# A nanobody against cyanobacterial translation initiation factor IF-2

The target is translation initiation factor IF-2 from Cyanobacteriota, possibly a single domain of it: MGFANLSIAEVAADYDTSVTEVFQICDRLGIPYKNPQTRLALEDAKAIISEIMAHRPDSGTNHQEDLFSENQNSAS

The starting binder is a nanobody (VHH): EVQLQASGGGLVQAGGSLRLSCAASRSIFSMFLMGWYRQAPGKQRELVASIFDDGDTYYPDSVKGRFAISRDNAENTVYLQMNSLKPEDTAVYYCNTVRGRFENFWGQGTQVTVSS

The two are predicted to dock like this:
């Protein structure tokens, strides 16, 4: 699992997000890029991955009720 | 579910040190990524340290050299050592963890106040 020499597109693919989201993170962090093939410095890649993971929805409630949404009645 | 409890905050003078702890309710062995974030009033939450499952770490320039993250799988705890604290480090500090690649858990925050 190396972080060296990853492009923006590779980070997006490896961490299940879009290139657009990675661009937005780069903008917030002041990380320069030109296109999805821009290679990231090692420290920049680590920062971006940390932000991707922190952006994901919070899974940590112990309250059972609010989550019994119809998550898919998948009428299957 | 993983519950996280952050502690160790408090009031400290500029130049001082604090060590924050984030205790997990379950084993942290399988956690891909664990991190510390902070949020000051009126500002967005920002990353201050992260540690990956292979032990690699990241710090933004604003804290690099002053903060150190570590993890202790035997104690199910992640630590943030904060040295040379400055008033701009005043914030609520939150820890989080990612289990596998899909489950993101956040702890309750602990207040750090650095007086000038």
């Amino acid at each position: 699992m190396g972080f060296a020499n990853l492009s923006i597109a590779e980070v997006a693919a490896d961490y299940d997000t879009s290139v657009t989201e990675v661009f937005q993170i780069c903008d917030r962090l002041g990380i320069p890029y030109k296109n999805p093939q821009t290679r990231l410095a090692l420290e920049d890649a680590k920062a971006i991955i940390s932000e991707i993971m922190a952006h994901r929805p919070d899974s940590g409630t112990n309250h059972q009720e609010d989550l019994f949404s119809e998550n898919q009645n998948s009428a299957s | 579910e993983v519950q996280l409890q952050a502690s160790g905050g408090g009031l400290v003078q500029a130049g001082g040190s604090l060590r924050l702890s984030c205790a997990a309710s379950r084993s942290i062995f399988s956690m891909f990524l664990m991190g510390w974030y902070r949020q000051a009033p009126g500002k967005q939450r920002e990353l201050v340290a992260s540690i990956f499952d292979d032990g690699d770490t990241y710090y933004p320039d604003s804290v690099k050299g002053r903060f150190a993250i570590s993890r202790d799988n035997a104690e199910n705890t992640v630590y943030l050592q904060m040295n040379s604290l400055k008033p701009e480090d005043t914030a609520v500090y939150y820890c989080n963890t990612v289990r596998g690649r899909f489950e993101n858990f956040w702890g309750q925050g602990t207040q750090v106040t650095v007086s000038s």

The site centers on a target helix carrying Glu43, Lys46, Ala47, Ile49, Ser50, Met53 and Ala54. Target Phe3 and Tyr15 lie alongside, and the helix runs into a loop from Arg56 to Gly60. The nanobody meets this surface with all three CDR loops and its framework residues Tyr37 and Trp106. Numbering is sequential along each chain and follows no antibody scheme.

All structures here are predictions, and every binding outcome is inferred from them without measurement. Each mutant is built on the best design so far and compared with it. Swaps are always in the binder and carry forward only where stated.

## The rim and the hydrophobic patch

The Asp54Met + Glu103Arg mutant's predicted affinity sinks far below that of the starting design. Asp54 in CDR2 only grazes target Met1, and Glu103 in CDR3 only grazes target Ser59, yet the mutant cannot be placed reliably on the target. Such light contacts do not explain the loss, and neither swap can be blamed alone.

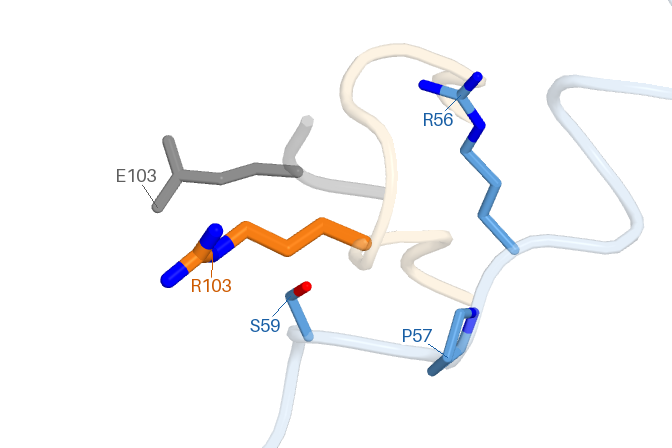
Glu103Arg overlaid on the earlier pose near target Arg56, Pro57 and Ser59, with the old side chain gray, the new one orange and target residues blue. In every panel, a dashed line is a polar contact in that particular model; the description keeps to bonds found in a majority of the models.

With Phe52Asp, binding should weaken greatly. This CDR2 ring rests against target Phe3, Ile49 and Lys46, and without it no dependable complex emerges. Aspartate probably covers too little of this greasy surface and is costly to bury, even beside a lysine.

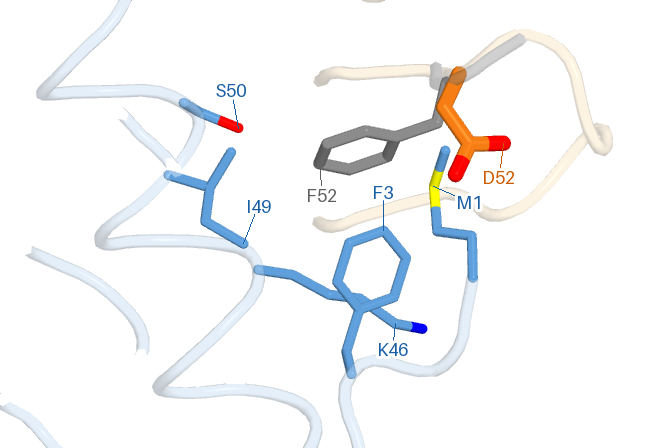
Phe52Asp overlaid on the earlier pose, with target Phe3, Lys46 and Ile49.

Val98Phe seems to strongly disfavor complex formation. Val98, at the start of CDR3, sits against target Met53, while the mutant's position on the target is uncertain. Both side chains are hydrophobic, so the likely trouble is the bulk of the ring.

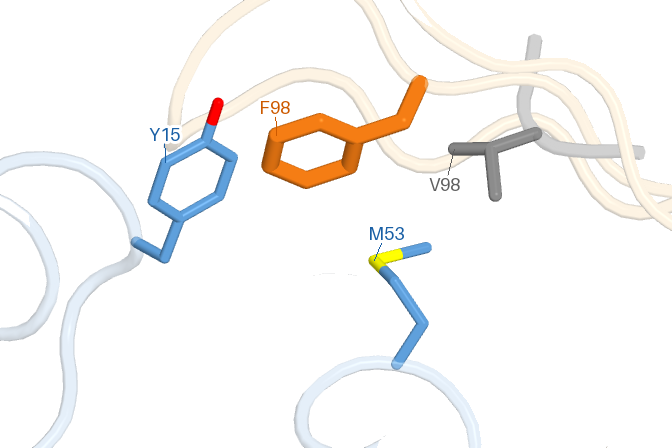
Val98Phe beside target Tyr15 and Met53.

For Phe102Gly, predicted binding deteriorates sharply. This CDR3 phenylalanine just brushes target Asp16, Arg56 and Ser59, but the glycine mutant has no well-defined docking. The ring may help shape the loop, which glycine would leave more flexible.

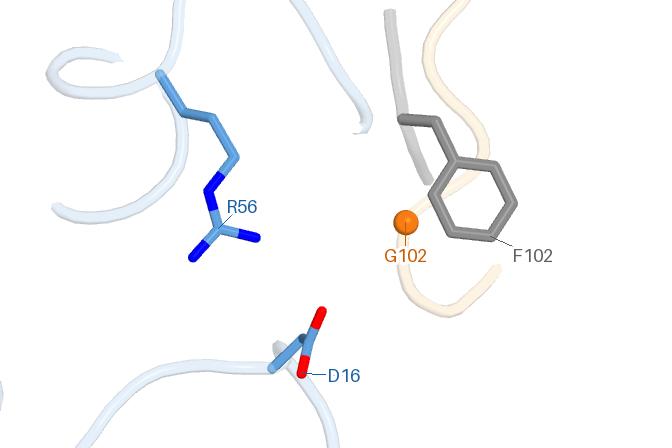
Phe102Gly near target Asp16 and Arg56.

The computed outcome of Phe102Tyr + Glu103Arg is a large loss. The pair adds a hydroxyl and reverses a charge at two lightly engaged CDR3 positions, and the binding geometry becomes unclear. The original contacts offer no explanation, and the two effects cannot be separated here.

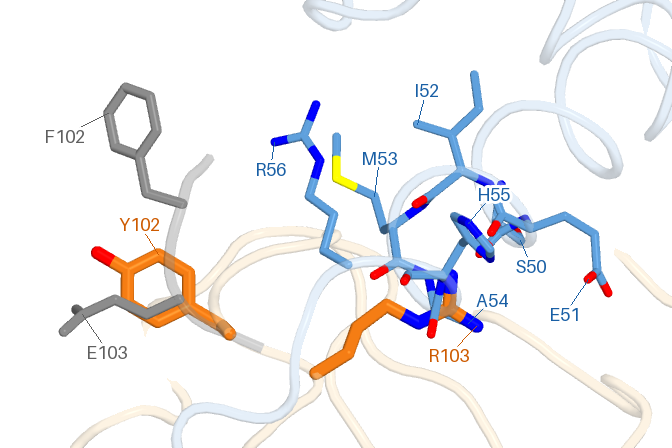
Phe102Tyr + Glu103Arg overlaid on the earlier pose, with the target stretch from Ser50 to Arg56.

Phe52Trp is predicted to destabilize the complex severely. Tryptophan keeps the aromatic character, but no convincing arrangement replaces the phenylalanine's fit against target Phe3, Lys46 and Ile49. Taken with the aspartate mutant, this suggests that the spot selects for size as well as hydrophobicity.

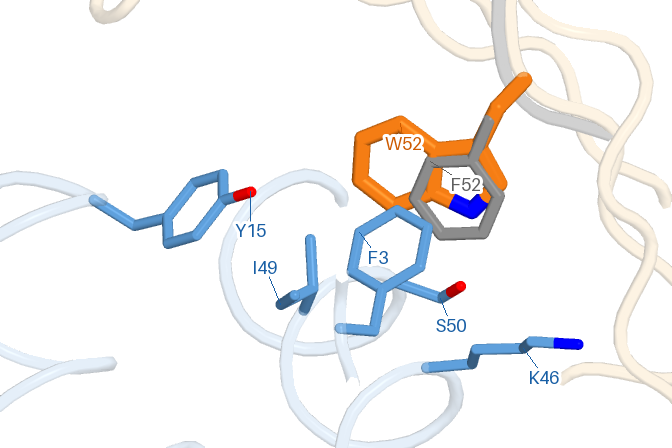
Phe52Trp overlaid on the earlier pose, with target Phe3, Tyr15, Lys46 and Ile49.

The Leu33Gly mutant's affinity probably falls far below that of the best design so far. Leu33 in CDR1 covers target Ser50 and Met53, and the model cannot settle on a complex without it. Removing the side chain presumably leaves a cavity in the middle of the interface.

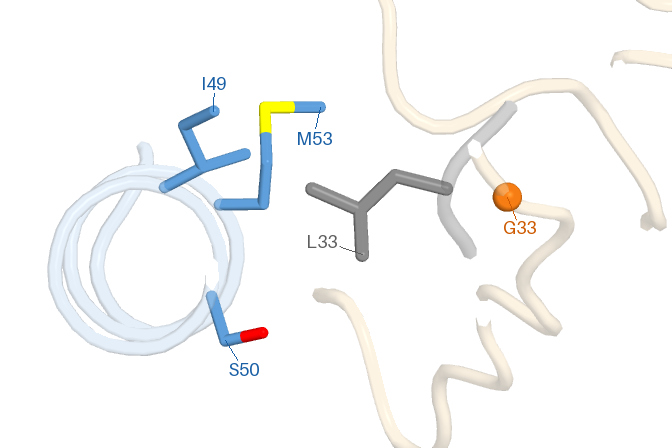
Leu33Gly opposite target Ile49, Ser50 and Met53.

## CDR2 along the target helix

When Ser50His + Asp56Gln is applied, binding should weaken. Binder Ser50 hydrogen-bonds to the target's own Ser50, while binder Asp56 touches target Phe3 and forms a salt bridge with target Lys46. The mutant's placement is unreliable. Histidine may crowd the helix and glutamine gives up the charge pairing, but either or both could be responsible.

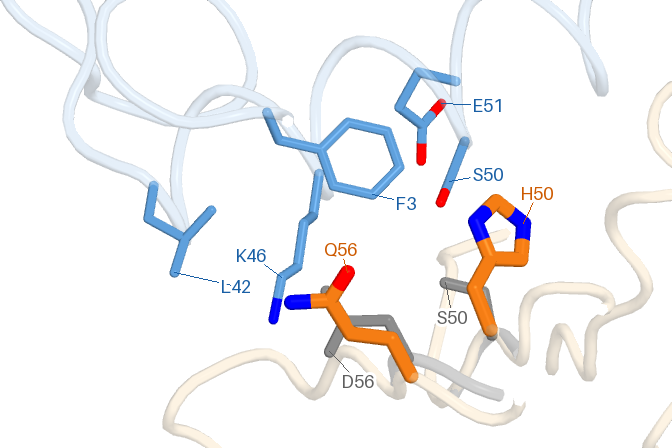
Ser50His + Asp56Gln overlaid on the earlier pose, with target Phe3, Lys46 and Ser50.

Tyr58Leu appears to work heavily against complex formation. The tyrosine lies across target Glu43, Lys46 and Ala47, whereas leucine yields no trustworthy binding mode. A flat ring with a polar tip probably suits these long, charged side chains better than a shorter, branched hydrocarbon does.

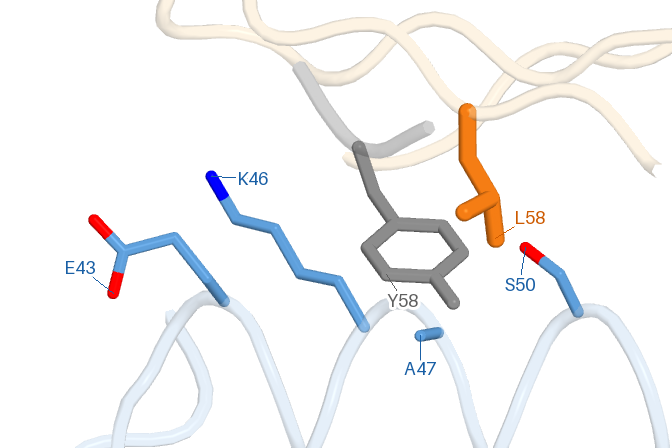
Tyr58Leu beside target Glu43, Lys46 and Ala47.

## CDR3 and the backbone contacts

With Glu103His, modelled binding deteriorates sharply. The glutamate has only its glancing contact with target Ser59 to lose, yet the whole complex becomes uncertain. The contacts do not account for this.

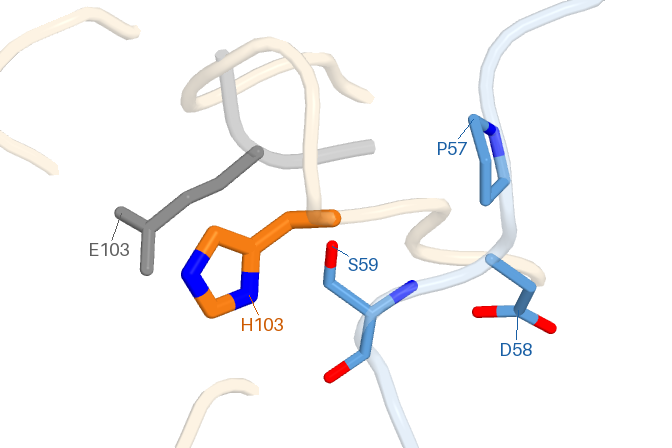
Glu103His overlaid on the earlier pose, near target Pro57, Asp58 and Ser59.

The predicted result of Asn104His is a major loss of engagement. Asn104 hydrogen-bonds to the backbone of target Met53, Ala54 and Arg56 where the helix ends, and its own backbone bonds to target Ser59. The histidine mutant finds no secure position. Its ring can form hydrogen bonds, but probably not with the geometry of the small amide.

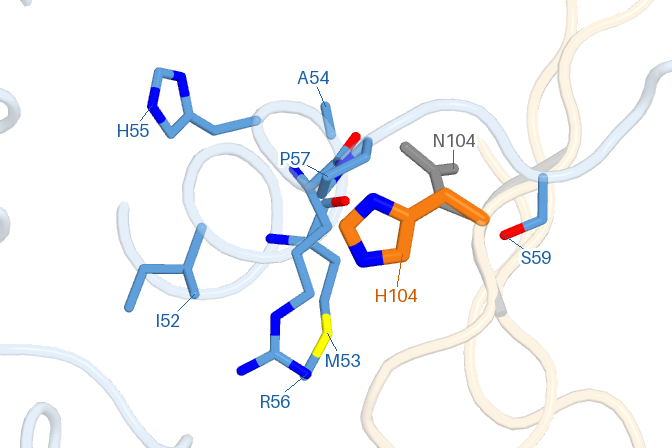
Asn104His overlaid on the earlier pose, with target Met53, Ala54, Arg56 and Ser59.

Val98Tyr is expected to destabilize the complex greatly. As with phenylalanine, the valine's contact with target Met53 gives way to an ill-defined complex. Two aromatics with the same result strengthen the inference that space here is tight.

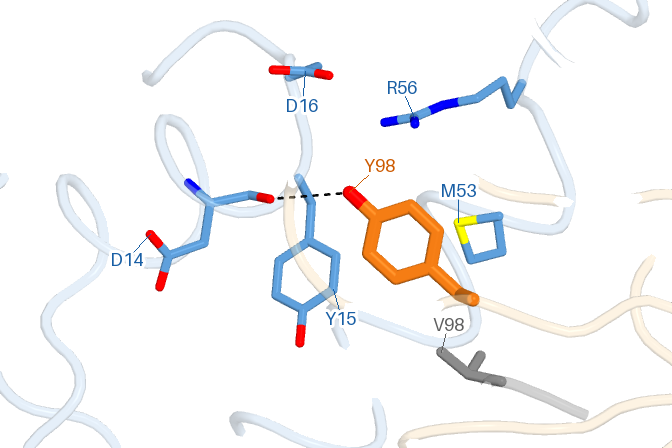
Val98Tyr near target Tyr15, Met53 and Arg56.

The Thr57Asp mutant's affinity probably stays level with that of the best design so far. This CDR2 residue hydrogen-bonds to target Lys46 through its backbone, and aspartate does the same, which would explain why the side chain matters little. The swap is not kept.

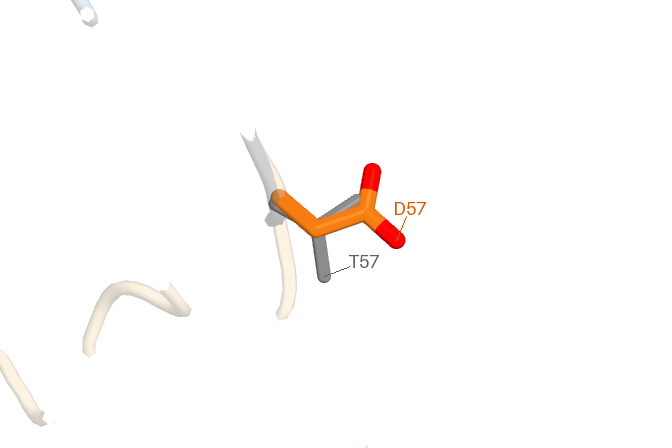
Thr57Asp, with no target residue close enough to be drawn.

With Asn104Leu, the hold on the target should weaken. Leucine is close to asparagine in size but its side chain cannot hydrogen-bond to the backbone of target Met53, Ala54 and Arg56, and the docking is again doubtful. Together with histidine, it points to a need for the amide itself.

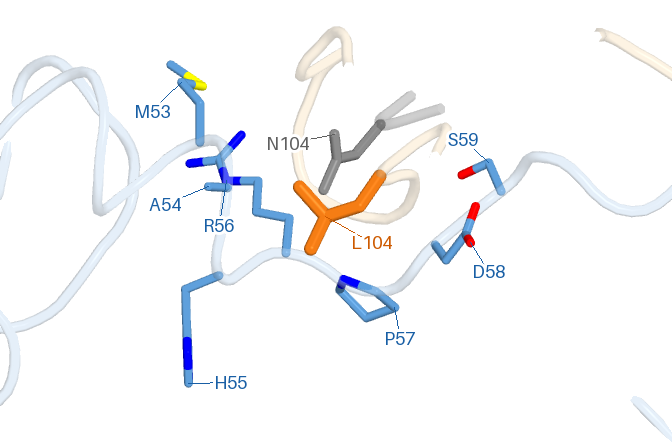
Asn104Leu overlaid on the earlier pose, with target Met53, Ala54, Arg56 and Ser59.

## The CDR3 loop and the CDR2 turn

Arg99Asp + Phe102Tyr seems to strongly favor complex formation, and this mutant becomes the best design so far. Where Phe102 only skimmed the surface, Tyr102 settles against target Tyr15, Met53 and Arg56, extending the hydrophobic contact. Binder Arg101 loses its backbone hydrogen bond to target Arg56, and Asn104 loses a backbone bond to target Ser59, so the loop appears to shift.

Position 99 makes no lasting target contact as either arginine or aspartate, so any effect there is probably indirect, through loop shape or charge. The new contacts belong to the tyrosine, but it fared badly alongside Glu103Arg, and neither swap is tested alone. The credit goes to the pair.

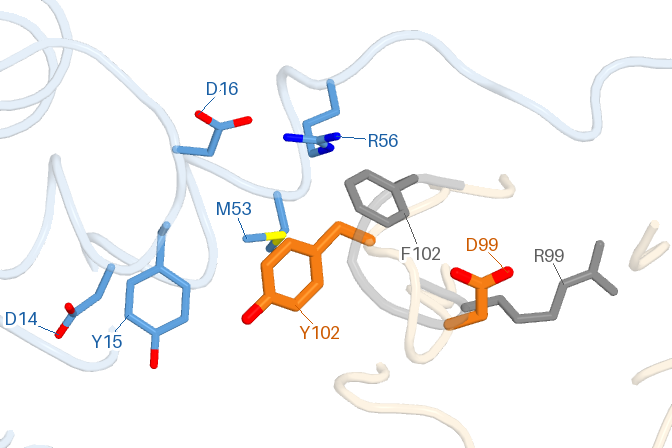
Arg99Asp + Phe102Tyr, with target Tyr15, Met53 and Arg56.

With Glu103Arg added to that design, predicted binding improves, and the swap is kept. Arginine grazes target Ser59 just as glutamate did, and Tyr102 loses its contact with target Arg56, so the contacts do not explain the gain. This mutant differs from the earlier Phe102Tyr + Glu103Arg only by Asp99, which therefore matters greatly in this setting. Perhaps it offsets the positive charge of Arg101 and Arg103 within the loop.

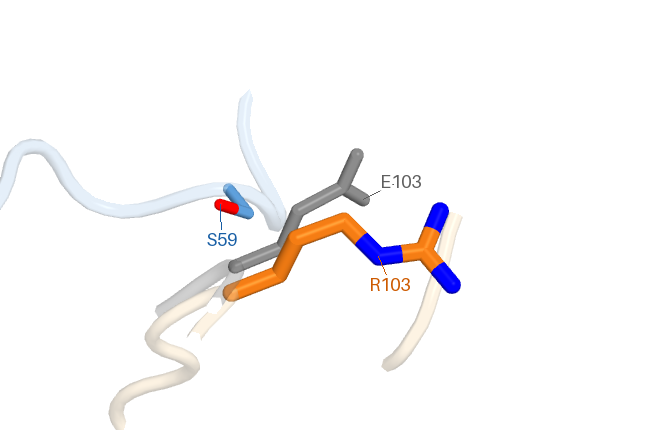
Glu103Arg near target Ser59.

The computed outcome of Asp54Met is an improvement, and it too is kept. Asp54 brushes target Met1 and Phe3, while methionine makes no persistent contact. Elsewhere, binder Asp56 regains its contact with target Phe3, and Tyr102 returns to target Arg56, so the benefit may come from a slight reseating of the binder. The Asp54Met + Glu103Arg pair that did so poorly on the starting design is thus favorable once Asp99 and Tyr102 are present.

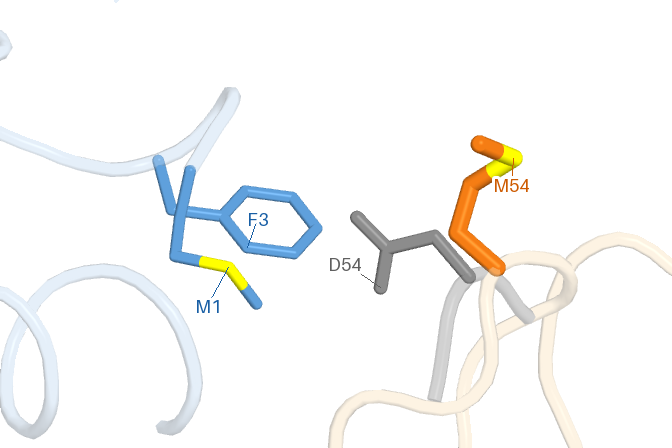
Asp54Met near target Met1 and Phe3.

## What the target asks of a binder

The best design overall carries Asp54Met + Arg99Asp + Phe102Tyr + Glu103Arg, with a confidently modelled interface and far better predicted binding than the start. Its sequence is: EVQLQASGGGLVQAGGSLRLSCAASRSIFSMFLMGWYRQAPGKQRELVASIFDMGDTYYPDSVKGRFAISRDNAENTVYLQMNSLKPEDTAVYYCNTVDGRYRNFWGQGTQVTVSS

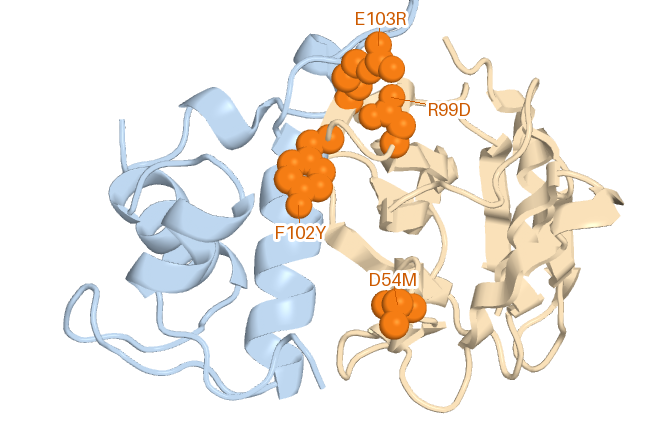
The whole final complex, target pale blue and binder pale orange, with side chains that differ from the start as orange spheres.

The predictions favor close hydrophobic cover of target Met53 by binder Phe32, Leu33, Val98 and Tyr102, with position 98 kept compact. They favor phenylalanine at binder position 52, against target Phe3, Lys46 and Ile49, and tyrosine at 58, across target Glu43, Lys46 and Ala47. Binder Tyr37, Phe105 and Trp106 also contact the helix end and following loop, though none is varied.

Among the polar contacts, the models favor asparagine at binder position 104 to bond with the backbone at the helix end. Binder Ser50 retains its hydrogen bond, whereas the salt bridge from Asp56 is absent from the final model and seems dispensable. Position 57 accepts threonine or aspartate.

The predictions argue against aromatics at 98, glycine at 33 or 102, aspartate or tryptophan at 52, leucine at 58, and histidine or leucine at 104. They also disfavor Ser50His + Asp56Gln and, on the starting design, histidine at 103. At the rim, Arg103 and Met54 are favored only in designs that already carry Asp99 and Tyr102, so a swap there has to be judged together with the rest of the binder.